# A minibinder on the helical face of a Clostridium sporogenes repeat protein

The surface covered by the binder was a helical patch of leucine, isoleucine and tyrosine side chains, bordered by charged residues and an acidic loop. It belonged to a tetratricopeptide repeat protein from Clostridium sporogenes, and the sequence used may represent just one domain. All structures and outcomes here came from computation, so stronger and weaker describe predictions rather than measured affinities.

Target sequence: MHIKRTYIYIELLEKIIKIDESDEYLYEEIINGYILLKEFKKAIEYCNRYFEKFKKSEKPYLLIMKIYFINKNRTKFNKVLEKLKESNIILNKDSLNLIKFWLEGEI

Starting binder sequence: SLAEPFAKKAEKIAEKNPKAGGKIAVVTAEVFIKNEVEAEEVDKLVDSMVEIAGKYGEGYAKLAKKYRKDPEKRLESVKELADAFVEAVKEAQ

The 93-residue binder met the target mainly through two helices. Helix 1 set Phe6 against the target's hydrophobic patch and Lys9 near its acidic loop. Helix 2 laid Ile24, Val27, Thr28 and Val31 along the patch, then brought Lys34 and Asn35 up to the target's Glu11. Each step altered the running best, initially this starting design, and was compared with it.

## The hydrophobic patch and its charged borders

Step 1, F6L, weakened the modelled interaction. The binder's Phe6 had spanned the target's Tyr9, Leu12, Leu13 and Ile16, whereas leucine reached only Tyr9 and Leu12. Nearby, the binder's Lys9 traded its salt bridges to the target's Asp20 and Asp23 for one to Glu29. Leucine preserved the hydrophobic character but probably lacked the breadth to cover the patch.

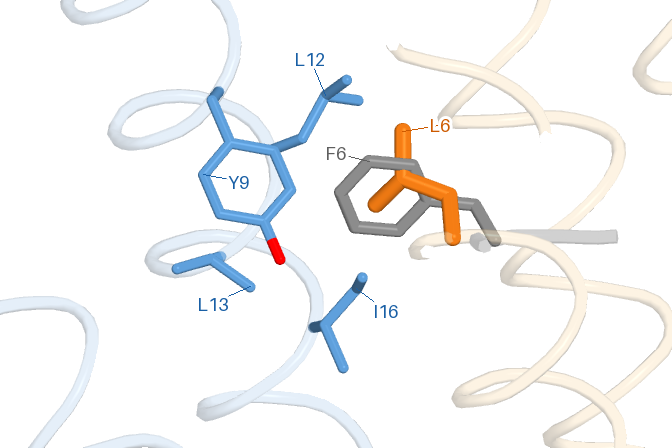
F6L is shown with the target's Tyr9, Leu12, Leu13 and Ile16, with the old side chain in gray, the new one in orange and target residues in blue. In every panel, a dashed line is a polar contact in that particular model; the text follows the consensus of the predictions, so the two can differ.

In step 2, K9M left the modelled interaction about as strong as before. Methionine gave up the salt bridges from the binder's Lys9 to the target's Asp20 and Asp23, but kept contact with Leu26 and added Ile16. Nonpolar contact may have offset the lost charge pairing. The substitution was not retained.

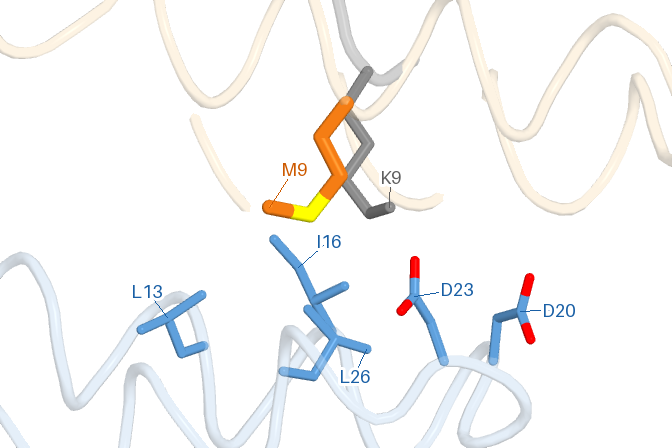
K9M is shown with the target's Ile16, Asp20, Asp23 and Leu26.

With I24F in step 3, the modelled interaction became much weaker. The binder's Ile24 had nestled against the target's Ile16 and Ile19, and the variant could not be placed reliably on the target. There were thus no trustworthy new contacts to read, though a rigid ring may have been too bulky for the space.

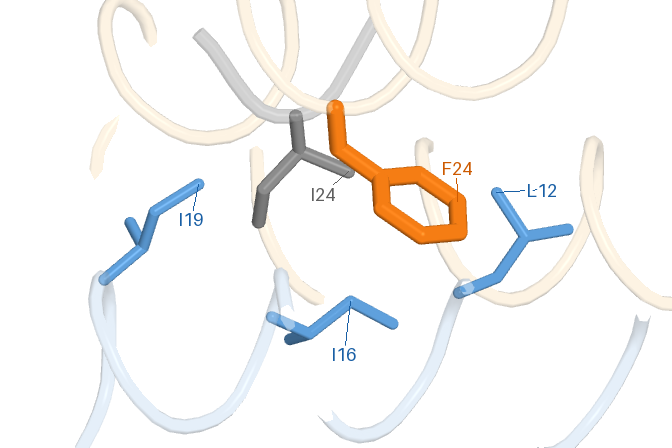
I24F appears beside the target's Leu12, Ile16 and Ile19.

Step 4, K34D, made no appreciable difference to the modelled interaction and was set aside. The binder's Lys34 had formed a salt bridge with the target's Glu11, while aspartate found no lasting partner. The binder's Phe32 also picked up the target's Leu12. The bridge seemed dispensable, as charge pairs exposed to water often are.

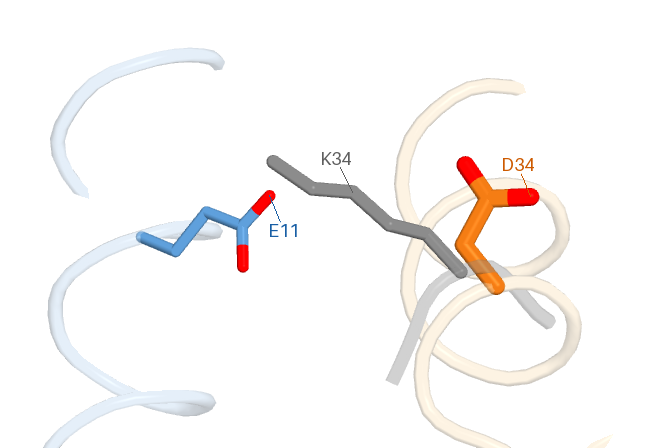
K34D is drawn with the target's Glu11.

K9D, in step 5, greatly weakened the modelled interaction. The binder's Lys9 had paired with the target's Asp20 and Asp23, and with aspartate in its place the binding arrangement became uncertain. Since neutral methionine had been tolerated, losing the positive charge was an unlikely explanation by itself. More plausibly, the short acidic side chain faced repulsion while offering little nonpolar surface to the target's Leu26.

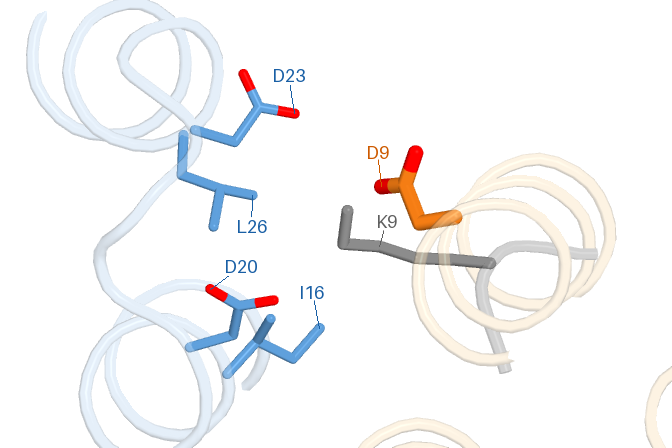
K9D is shown among the target's Ile16, Asp20, Asp23 and Leu26.

## Helix 2 and the loop beyond it

Step 6 introduced N35L, and the modelled interaction weakened sharply. The binder's Asn35 had touched the target's Ile8 and hydrogen-bonded to Glu11. The leucine variant had no dependable docked position, leaving the cause open, but a branched nonpolar group may have been awkward beside a carboxylate that favors water or polar partners.

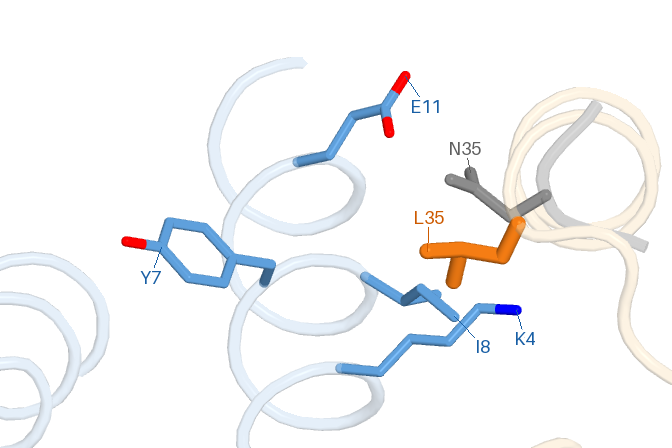
N35L, overlaid on the earlier design's pose, is shown with the target's Lys4, Tyr7, Ile8 and Glu11.

For V37F in step 7, the modelled interaction was weaker. Val37, in the binder's loop after helix 2, had rested against the target's Ile8. With phenylalanine, the model no longer settled on a convincing complex, perhaps because the loop could not accommodate a large ring there.

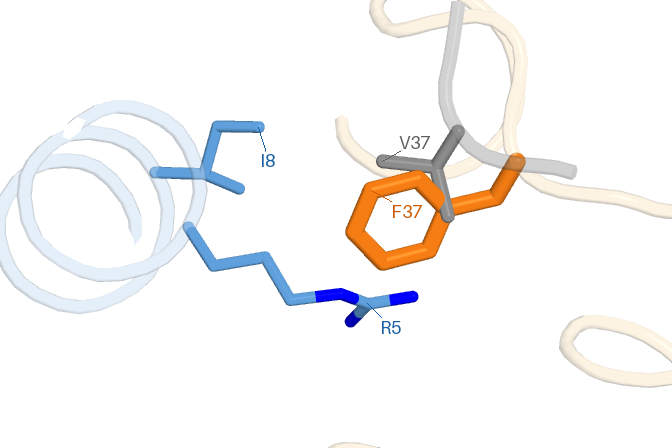
V37F is drawn near the target's Arg5 and Ile8.

Step 8, A25F, strengthened the modelled interaction and became the running best. Neither alanine nor phenylalanine at this helix 2 position made persistent contact with the target. The binder's Phe32 gained contact with the target's Leu12, but that had also happened with K34D, without benefit. The contacts therefore did not explain the gain, although an indirect effect on the binder's own packing was possible.

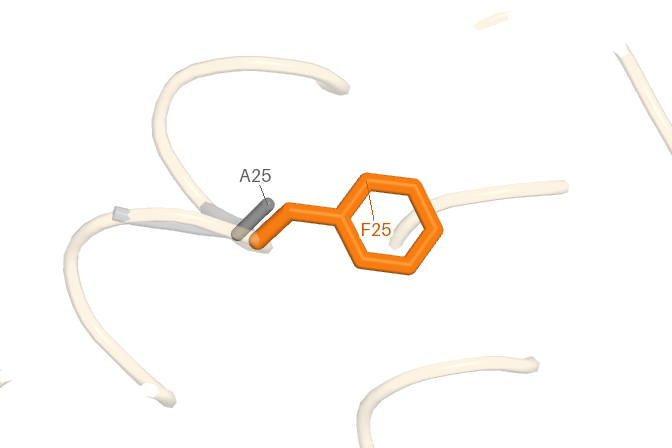
A25F is shown with no target residue near enough to be drawn.

After K23D in step 9, the modelled interaction was essentially unchanged, and the binder kept Lys23. Both lysine and aspartate lay against the target's Ile19. Reversing the charge evidently mattered little beside this uncharged neighbor.

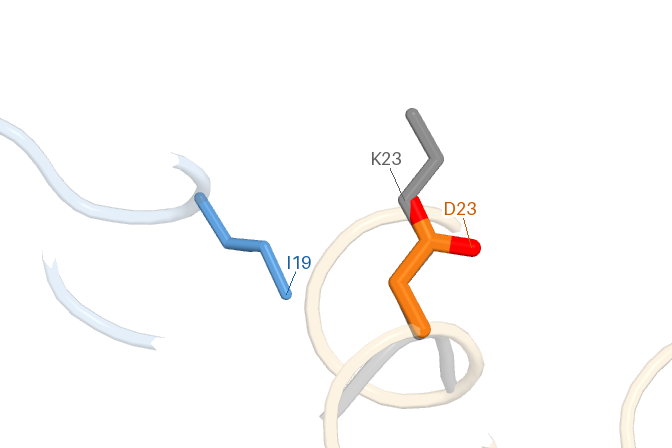
K23D appears with the target's Ile19.

Step 10, I24W, produced a far weaker modelled interaction. The fit of the binder's Ile24 against the target's Ile16 and Ile19 again gave way to an unreliable placement. Phenylalanine and tryptophan together suggested a snug site, suited to an aliphatic side chain and too cramped for an aromatic one.

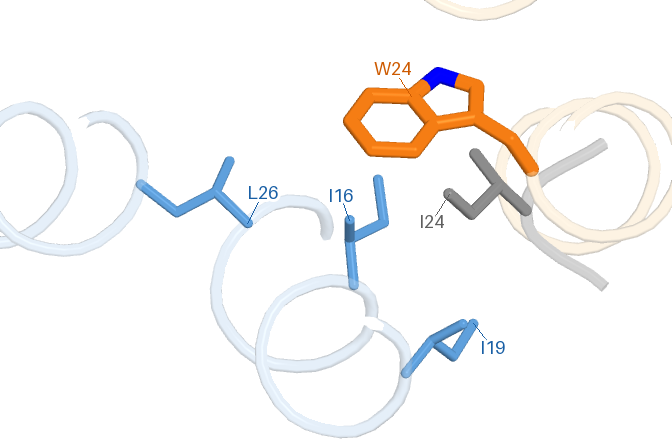
I24W is shown beside the target's Ile16, Ile19 and Leu26.

N35S in step 11 held the modelled interaction roughly level and was not adopted at this point. Serine at binder position 35 still touched the target's Ile8 but lost the hydrogen bond to Glu11. That bond thus appeared unnecessary, and leucine's earlier penalty more likely came from its bulk or nonpolar character.

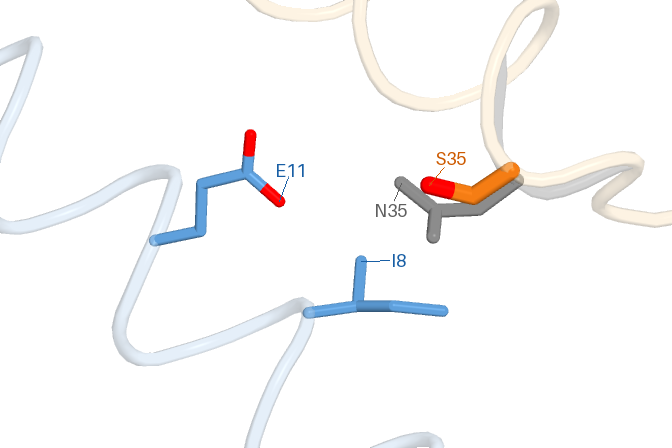
N35S is drawn with the target's Ile8 and Glu11.

Step 12 tried V31K, and the modelled interaction got weaker. The binder's Val31 had sat among the target's Glu11, Leu12 and Lys15. Lysine formed a salt bridge with Glu11 but lost contact with Lys15, and the binder's Asn35 lost its hydrogen bond. Despite added contacts around the binder's N-terminus and helix 1, a long charged chain apparently served this site less well than compact valine.

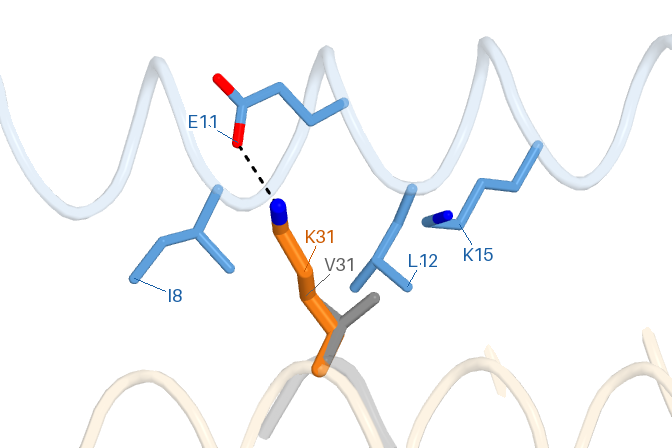
V31K is shown among the target's Ile8, Glu11, Leu12 and Lys15.

With K23A in step 13, the modelled interaction hardly moved, so the running best stood. Alanine only grazed the target's Ile19, which the binder's Lys23 had leaned against. Taken with K23D, this suggested that neither charge nor length counted for much here.

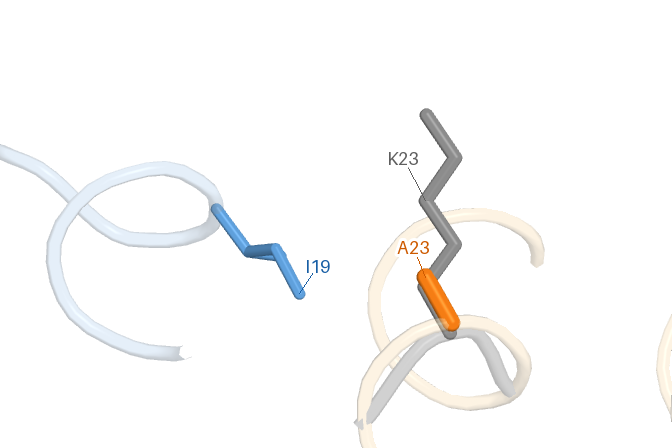
K23A is drawn beside the target's Ile19.

## The N-terminal loop and the central patch

Step 14 combined L2R/N35S and gave a stronger modelled interaction, so both substitutions joined A25F in the running best. The binder's Leu2 had only brushed the target's Arg5 and Ile8, whereas arginine lay against Arg5 and Tyr9, despite the like charge of Arg5. The binder's Ser35 kept contact with the target's Ile8 and lacked the hydrogen bond to Glu11. Elsewhere, the binder's Val27 shifted from the target's Lys15 to Ile19, and its Phe32 reached Tyr9.

Because N35S alone had been neutral on the same background, L2R was the likelier source of the gain, though it may have depended on the serine. Arginine's long chain and flat guanidinium group can lie along an aromatic ring, which might have outweighed the repulsion.

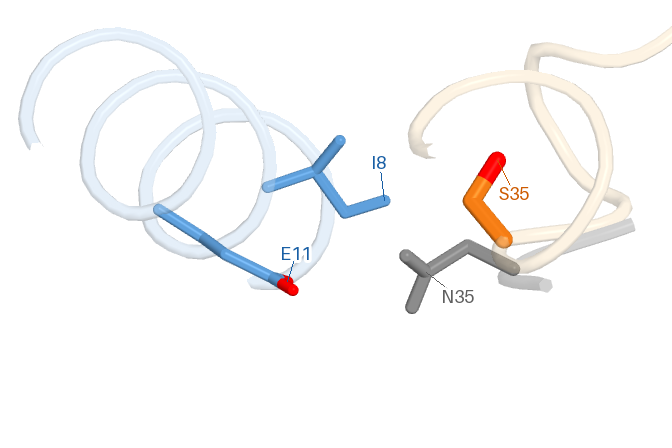
The N35S substitution is shown with the target's Ile8 and Glu11.

In step 15, V27I made the modelled interaction much weaker. The binder's Val27 had touched the target's Ile19, while isoleucine met Lys15 instead. The binder's Lys9 also left the target's Leu26 and Glu29 for Asp20 and Asp23. The extra methylene may have nudged the helices out of register, although these contact changes alone did not account for so large a loss.

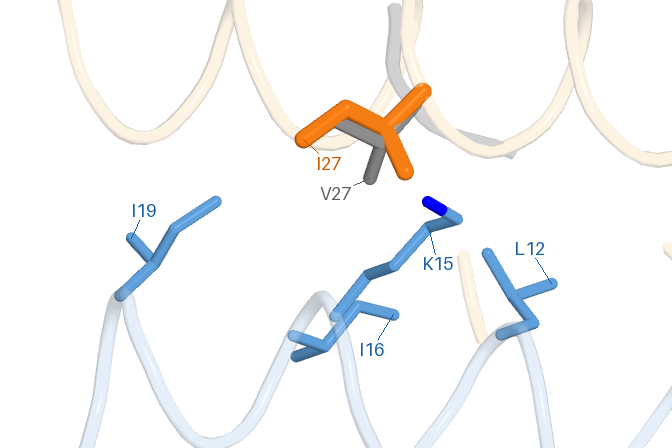
V27I appears with the target's Leu12, Lys15, Ile16 and Ile19.

Step 16 repeated F6L on the updated running best, and the modelled interaction weakened greatly. Leucine held only the target's Leu12, giving up Tyr9, Leu13 and Ile16, and the binder's Arg2 lost contact with the target's Arg5. As in step 1, reduced coverage of the patch was the likely cause, and here the penalty was larger.

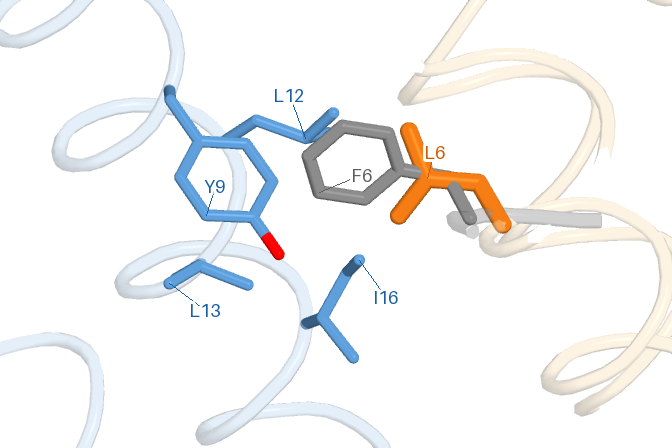
F6L is drawn against the target's Tyr9, Leu12, Leu13 and Ile16.

## Helix 1, from the acidic loop to the patch

Step 17, I13A, made the modelled interaction stronger and was carried forward. Like isoleucine, alanine at binder position 13 touched the target's Asp20. The binder's Lys16 now formed a salt bridge with Asp20 and a hydrogen bond with the target's Ser22, while its Val27 moved back from the target's Ile19 to Lys15. Trimming a bulky hydrophobic group beside the acidic loop plausibly made room for these polar contacts.

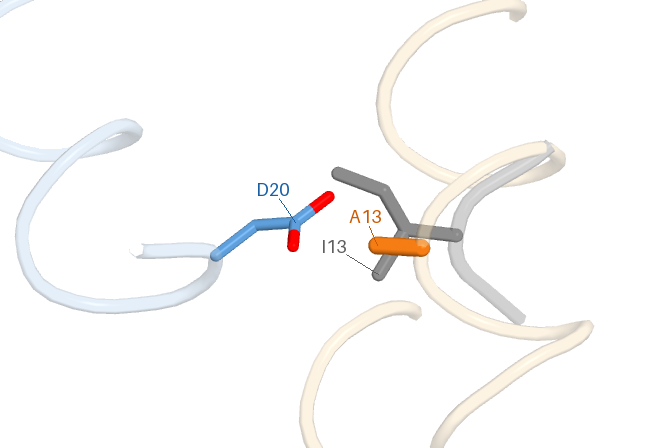
I13A is shown beside the target's Asp20.

With A13Y/S35W in step 18, the modelled interaction was far weaker. The binder's Tyr13 touched the target's Asp23 instead of Asp20, and its Lys12 lost a salt bridge to Asp23. The binder's Trp35 kept the target's Ile8, added Lys4 and hydrogen-bonded to Glu11, while its Arg2 lost the target's Tyr9. Bulk at either end could have disturbed the fit, but neither substitution was tried alone, so the loss could not be assigned.

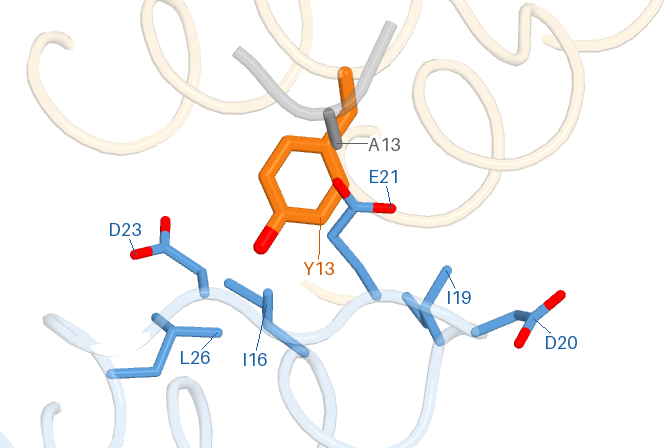
The A13Y substitution is shown with nearby target residues, including Ile19, Asp20, Glu21 and Asp23.

F6H, in step 19, weakened the modelled interaction. Histidine at binder position 6 touched only the target's Leu12, losing Tyr9, Leu13 and Ile16. Its ring is smaller and more polar than phenylalanine's. Together with the leucine results, this suggested that the site needed both breadth and hydrophobicity.

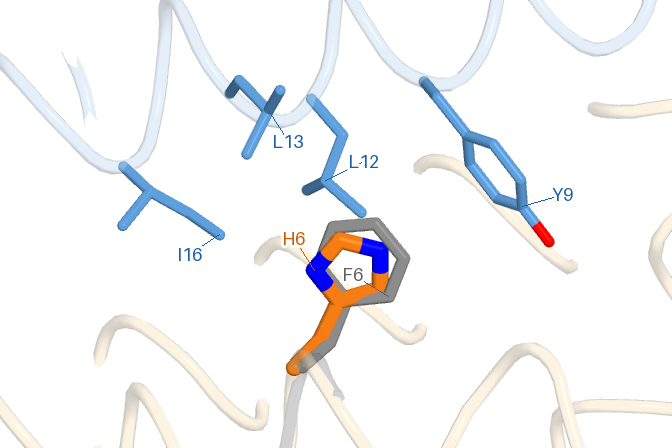
F6H is shown with the target's Tyr9, Leu12, Leu13 and Ile16.

## The assembled interface

The best design overall came from step 17 and carried L2R/I13A/A25F/N35S. Its modelled interaction was far stronger than the starting design's, and its interface was predicted with confidence.

Final binder sequence: SRAEPFAKKAEKAAEKNPKAGGKIFVVTAEVFIKSEVEAEEVDKLVDSMVEIAGKYGEGYAKLAKKYRKDPEKRLESVKELADAFVEAVKEAQ

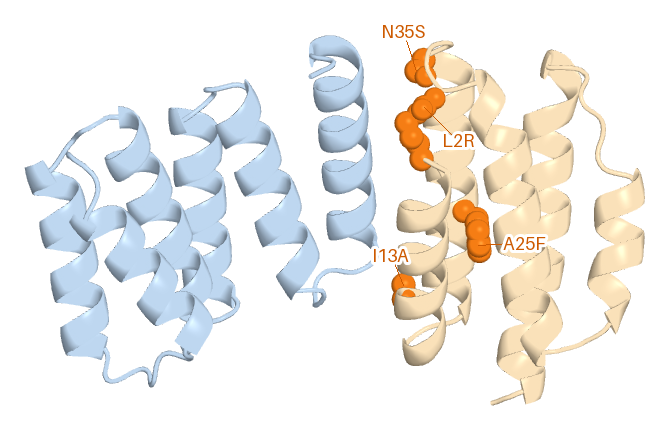
The whole final complex is shown with the target in pale blue, the binder in pale orange and side chains that differ from the start as orange spheres.

## What this target wants from a binder

The predictions favored close-fitting nonpolar coverage of the target's Tyr9, Leu12, Leu13, Ile16 and Ile19. On the binder, that meant a broad hydrophobic ring at position 6, isoleucine at 24 and compact valines at 27 and 31. Thr28 and Phe32 also met the target's Leu12 but were never varied.

Near the target's acidic loop, the predictions favored alanine at binder position 13, with Lys12 and Lys16 reaching the target's aspartates, and accepted lysine or methionine at 9. At the other end, they favored arginine at 2 alongside a small polar residue at 35. Phenylalanine at 25 helped without a clear contact explanation, while positions 23 and 34 tolerated charge reversal.

The binder substitutions to avoid, according to the predictions, were smaller or more polar residues at 6, aspartate at 9, aromatic rings at 24 or 37, extra bulk at 27, lysine at 31 and leucine at 35.